# Nanobody substitutions against a Streptomyces anti-sigma factor antagonist

The target is an anti-sigma factor antagonist from Streptomyces.

Target sequence: MHPEFHIRHHDERDWTVIEIRGEVDVHTVPRIREDLGKKIQAGRHRLIVDLTDTTFMDSTGLGLLVSVHKRIRARAGALRLVIVNPDIRQIFTITSLDQIFPIYGSTQAALA

Starting nanobody, numbered sequentially: EVQLVESGGGLVQPGGSLRLSCAASGFTLSDSTMSWVRQAPGKGLEWIGRIFPDGTTDYNPSLKSLVTISRDNSKNTLYLQMNSLRAEDTATYYCARAPDISSLDLDDGEDLRLYWGQGTTVTVSS

All structures and binding effects here are computed predictions, not experimental findings.

## Ser35Met

Is predicted binding worse or better with Ser35Met?

Result: Far worse. Ser35, in the binder's CDR1, only grazes target Ile94, and the variant has no reliably modelled pose. Methionine may be too bulky here. The starting design remains the template.

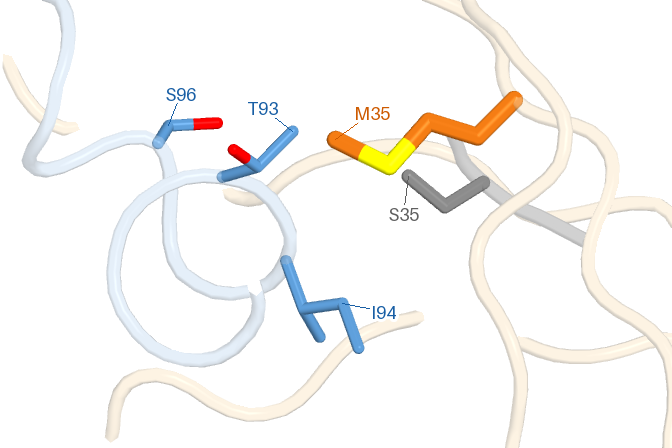
Ser35Met near target Thr93, Ile94 and Ser96, with the old side chain gray, the new one orange and target residues blue. Throughout, dashed lines are the polar contacts of just the one model drawn; a bond that most other predictions lack is treated as absent in the text.

## Asp105Gln

What does Asp105Gln do to predicted binding?

Result: Nothing notable. Both residues at this CDR3 position merely brush target Lys70, suggesting that the charge contributes little. Binder Trp47 gains packing against target Gln90, but the template stays unchanged.

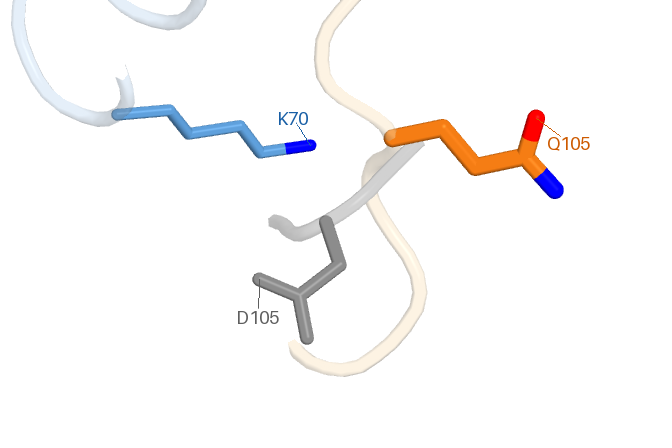
Asp105Gln near target Lys70, with the old binder overlaid on the new pose.

## Arg50Pro

Does Arg50Pro raise, lower or preserve predicted binding?

Result: It lowers it sharply. Arg50, in CDR2, forms a salt bridge with target Asp98 and a hydrogen bond to the backbone of target Thr93. Proline can supply neither and may distort the binder's backbone. No dependable pose emerges, and arginine stays.

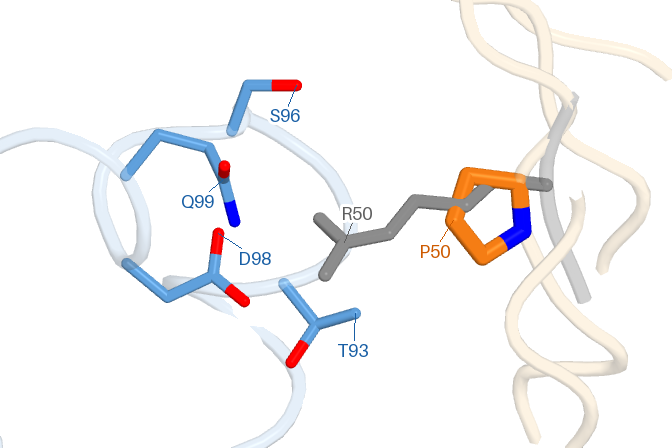
Arg50Pro overlaid on the earlier pose, near target Thr93, Ser96, Asp98 and Gln99.

## Arg50Leu/Asp107Thr

Is modelled binding worse or better with Arg50Leu/Asp107Thr?

Result: Far worse. The variant cannot be placed reliably and is dropped. Leucine cannot replace the salt bridge to target Asp98, whereas Asp107 in CDR3 only skims target Lys70. Losing arginine is the likelier cause, though neither substitution is tested alone.

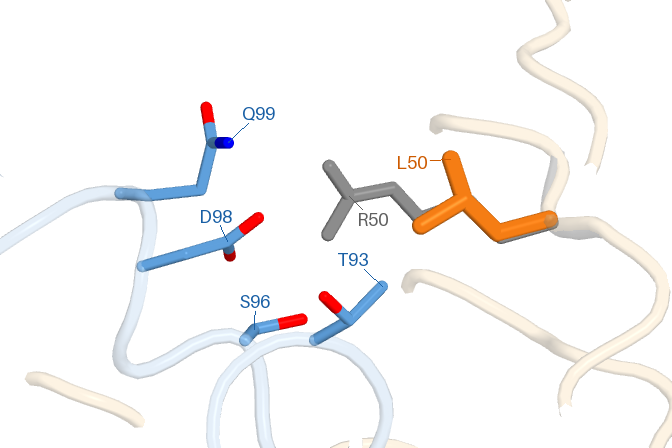
Arg50Leu overlaid on the earlier pose, near target Thr93, Ser96, Asp98 and Gln99.

## Leu104Tyr

What does Leu104Tyr do to predicted binding?

Result: It strengthens it, and the variant becomes the template. Leu104 in CDR3 scarcely reaches target Lys70. Tyrosine lies against target Gly63 and Val66, where glycine plausibly leaves room for a ring on the helix, and its backbone hydrogen-bonds to Lys70. Binder Ile101 shifts from target Ser96 to Val66, while binder Arg50 gains a hydrogen bond to Ser96.

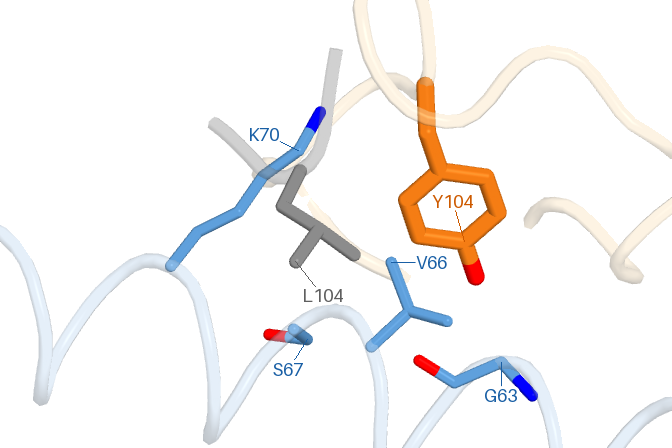
Leu104Tyr near target Gly63, Val66 and Lys70, with the old binder overlaid on the new pose.

## Ser102Asp/Asp111Gly

Does Ser102Asp/Asp111Gly raise, lower or preserve computed binding?

Result: It raises it, and both CDR3 substitutions join the template. Their own contacts stay marginal: residue 102 with target Lys70 and now Arg73, residue 111 with target Ser59 and Thr60. However, binder Leu112 gains a backbone-to-backbone hydrogen bond with Ser59. Glycine's flexibility may permit this, and aspartate may suit the nearby positive charges, but their contributions cannot be separated.

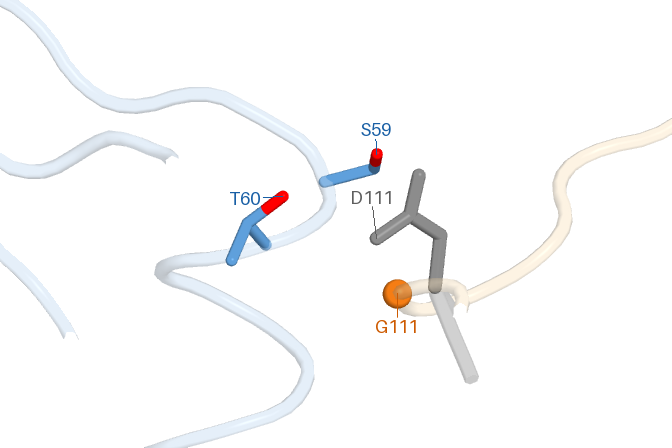
Asp111Gly beside target Ser59 and Thr60.

## Leu112His

Is predicted binding worse or better with Leu112His?

Result: Much worse. Leu112 in CDR3 nestles against target Leu62, Val66 and Leu97. Histidine's polar ring probably suits this hydrophobic patch poorly, and no trustworthy pose is found. Leucine stays.

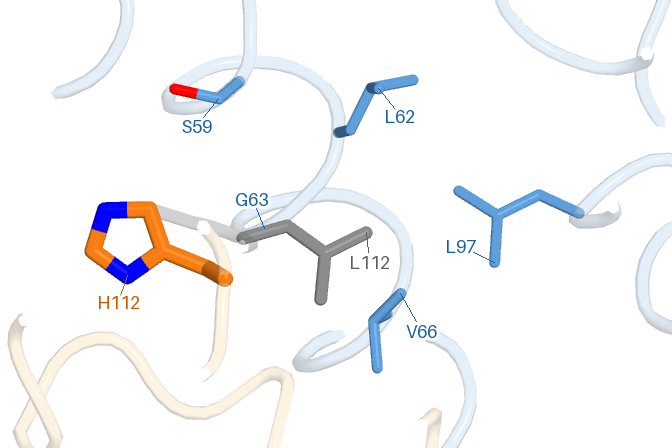
Leu112His with target Ser59, Leu62, Val66 and Leu97.

## Gly111Asp/Leu112Arg

What does Gly111Asp/Leu112Arg do to modelled binding?

Result: It weakens it greatly, and the pair is discarded. The pose becomes uncertain. Earlier templates dock with Asp111, so the likelier problem is arginine's charge at the hydrophobic patch, although both substitutions may contribute.

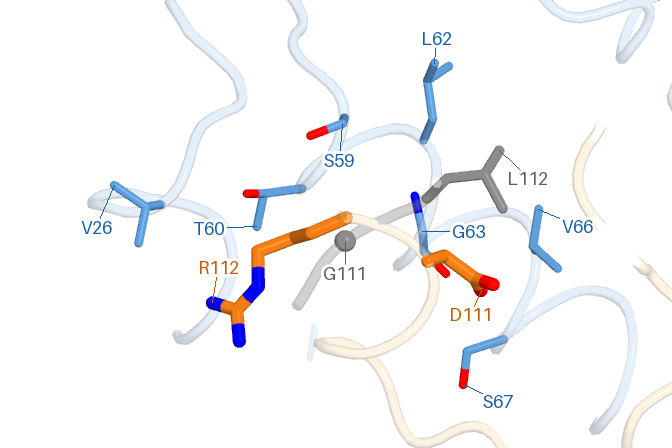
Gly111Asp/Leu112Arg with target Ser59, Thr60, Leu62 and Val66.

## Leu112Asp

Does Leu112Asp raise, lower or preserve predicted binding?

Result: It lowers it severely, so the template keeps leucine. Again there is no reliable pose. Burying a carboxylate against target Leu62, Val66 and Leu97 would be costly, and the histidine, arginine and aspartate variants together suggest a need for a nonpolar side chain.

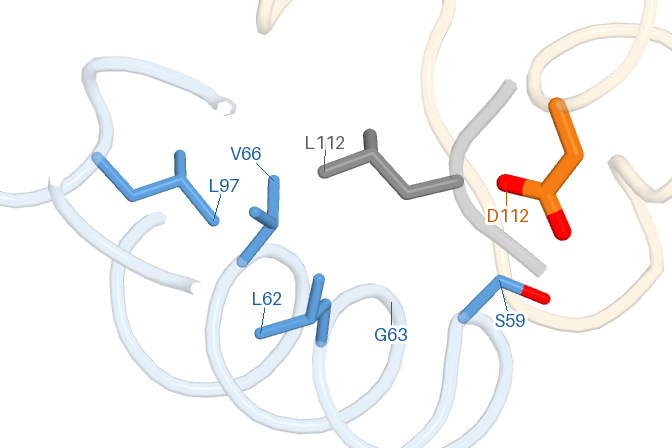
Leu112Asp overlaid on the earlier pose, near target Leu62, Val66 and Leu97.

## Arg50Gln

Is computed binding worse or better with Arg50Gln?

Result: Far worse, and arginine stays. In the template, Arg50 engages target Thr93, Ser96, Asp98 and Gln99, whereas the shorter, neutral glutamine only grazes Ser96. Framework residues Leu45 and Trp47 also lose their backbone hydrogen bonds to target Gln90. New contacts from binder Ser35 and Leu45 apparently fail to compensate.

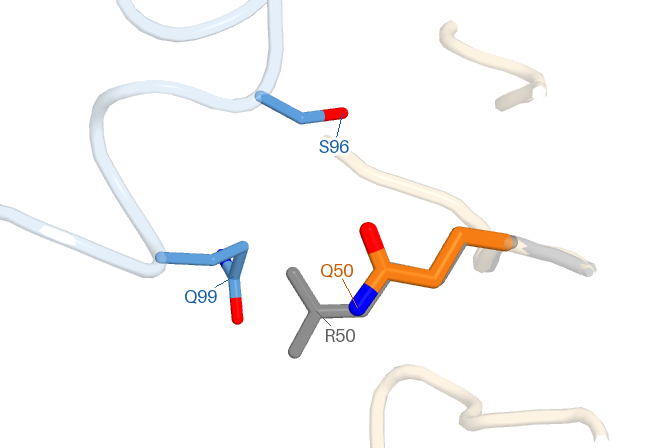
Arg50Gln near target Ser96 and Gln99, with the old binder overlaid on the new pose.

## Ile101Leu/Tyr104Ile

What does Ile101Leu/Tyr104Ile do to predicted binding?

Result: It weakens it, and neither CDR3 substitution is kept. Leu101 retains isoleucine's contacts with target Val66, Lys70 and Ile100, and adds Leu97. Ile104 keeps its backbone bond to Lys70 but loses the ring's packing against target Gly63 and Val66. Binder Arg50 also loses its packing against target Gln99. Either change of shape could be responsible.

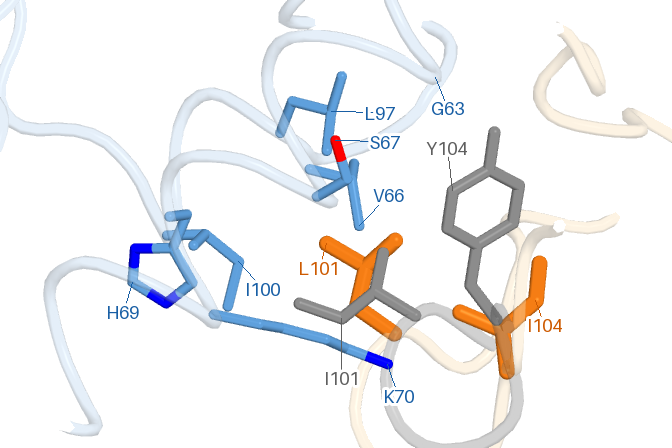
Ile101Leu/Tyr104Ile with target Gly63, Val66, Lys70, Leu97 and Ile100.

## Ser103Lys

Does Ser103Lys raise, lower or preserve modelled binding?

Result: It roughly preserves it. Ser103 in CDR3 hardly meets target Lys70, and lysine makes no lasting contact, so this position probably faces solvent. The template is unchanged.

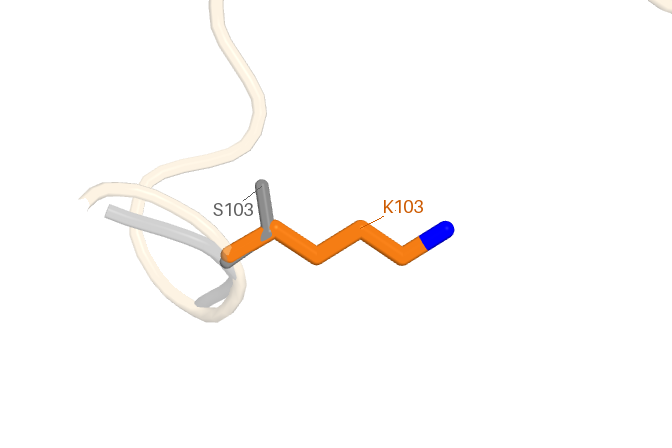
Ser103Lys, with no target residue close enough to draw.

## Arg50Ser

Is predicted binding worse or better with Arg50Ser?

Result: Much worse, so arginine stays. Serine just brushes target Ser96, the salt bridge to target Asp98 disappears, and binder Trp47 loses its hold on target Gln90. As with glutamine, polarity alone seems no substitute for arginine's reach and charge.

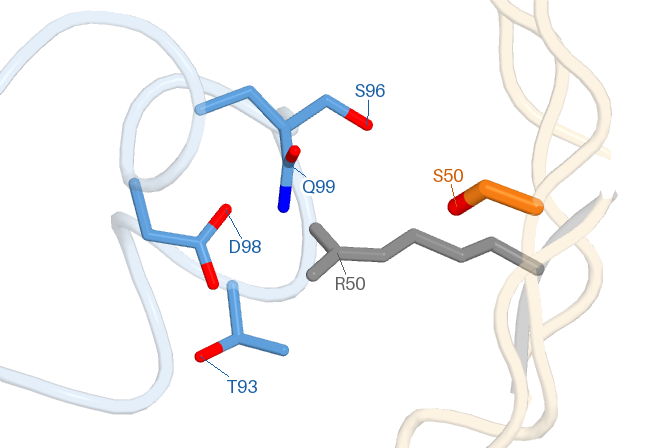
Arg50Ser with target Thr93, Ser96, Asp98 and Gln99.

## Tyr104Gln

What does Tyr104Gln do to computed binding?

Result: Nothing notable, and the template keeps tyrosine. Glutamine loses the packing against target Gly63 and Val66 but retains the backbone bond to Lys70. Binder Leu106 and Asp107 gain hydrogen bonds to target Arg33 and Ser67, respectively. These may offset the loss, or the ring may matter less than the backbone's placement.

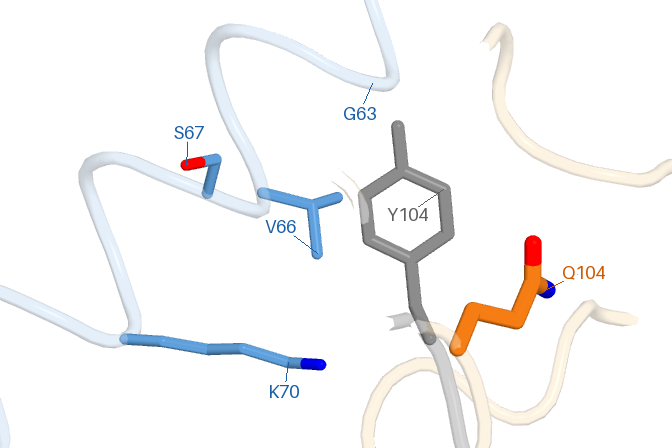
Tyr104Gln with target Gly63, Val66, Ser67 and Lys70.

## Phe52Asn

Does Phe52Asn raise, lower or preserve predicted binding?

Result: It raises it, giving a new template. Phe52 in CDR2 rests against target Gln99, whereas asparagine hydrogen-bonds to it, plausibly a better match for a polar amide. Binder Arg50 also gains a hydrogen bond to Gln99, giving up those to target Thr93 and Ser96 while keeping its salt bridge.

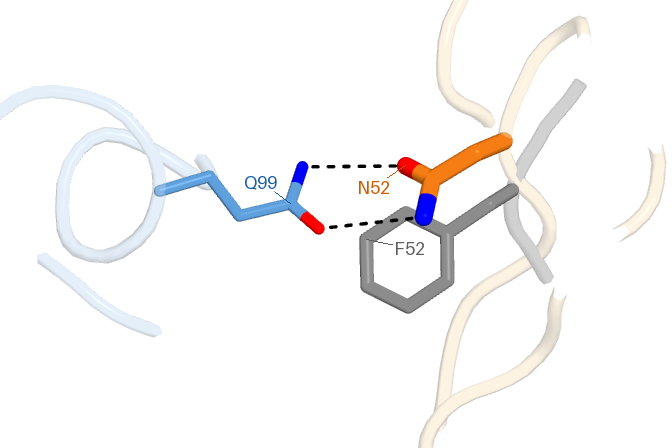
Phe52Asn beside target Gln99.

## Asp102Gln

Is modelled binding worse or better with Asp102Gln?

Result: Neither; it is about the same, and aspartate stays. Both residues hydrogen-bond to target Lys70 through their backbone, which suggests that this CDR3 position does not need a negative charge.

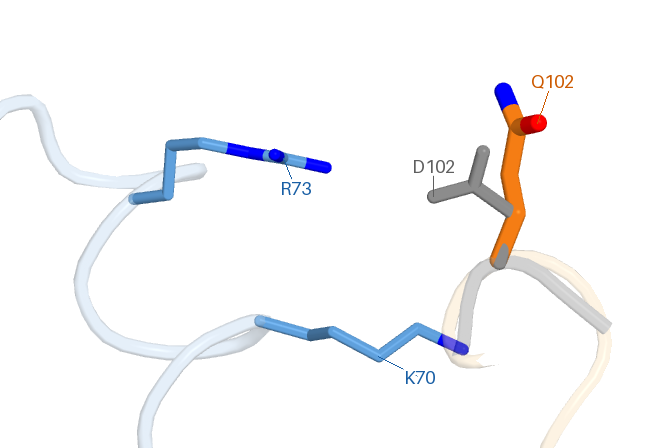
Asp102Gln near target Lys70 and Arg73.

## What the target wants from a binder

The best design carries Phe52Asn/Ser102Asp/Leu104Tyr/Asp111Gly. It is predicted to bind far better than the starting nanobody, with a confidently modelled interface.

Final sequence: EVQLVESGGGLVQPGGSLRLSCAASGFTLSDSTMSWVRQAPGKGLEWIGRINPDGTTDYNPSLKSLVTISRDNSKNTLYLQMNSLRAEDTATYYCARAPDIDSYDLDDGEGLRLYWGQGTTVTVSS

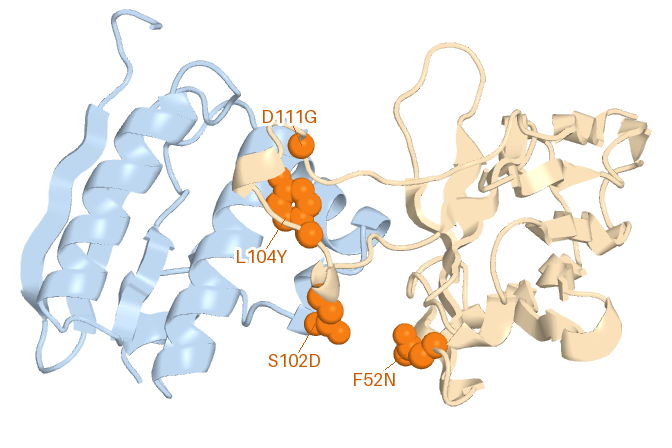
The final complex, with the target pale blue, the binder pale orange and side chains that differ from the start as orange spheres.

The predictions most clearly favor two binder anchors: arginine at 50, paired with target Asp98, and hydrophobic leucine at 112, against target Leu62, Val66 and Leu97. They also favor a small amide at 52 facing target Gln99, and a CDR3 whose backbone meets target Lys70 at positions 101, 102 and 104. Tyrosine or glutamine serves at 104, and Gly111 is favored in combination with Asp102. Positions 102, 103 and 105 tolerate the polar replacements tried.

Binder Val37, Leu45, Trp47, Pro99 and Leu114 cover the target's Thr93 to Thr95 stretch with largely nonpolar side chains, though no variant tests them. Binder Leu106 lies against target Arg33, Gly63, Leu64 and Ser67, and binder Asp107 forms a salt bridge with Arg33.

The predictions argue against replacing Arg50, putting polar or charged residues at 112, introducing methionine's bulk at 35, or combining Leu101 with Ile104.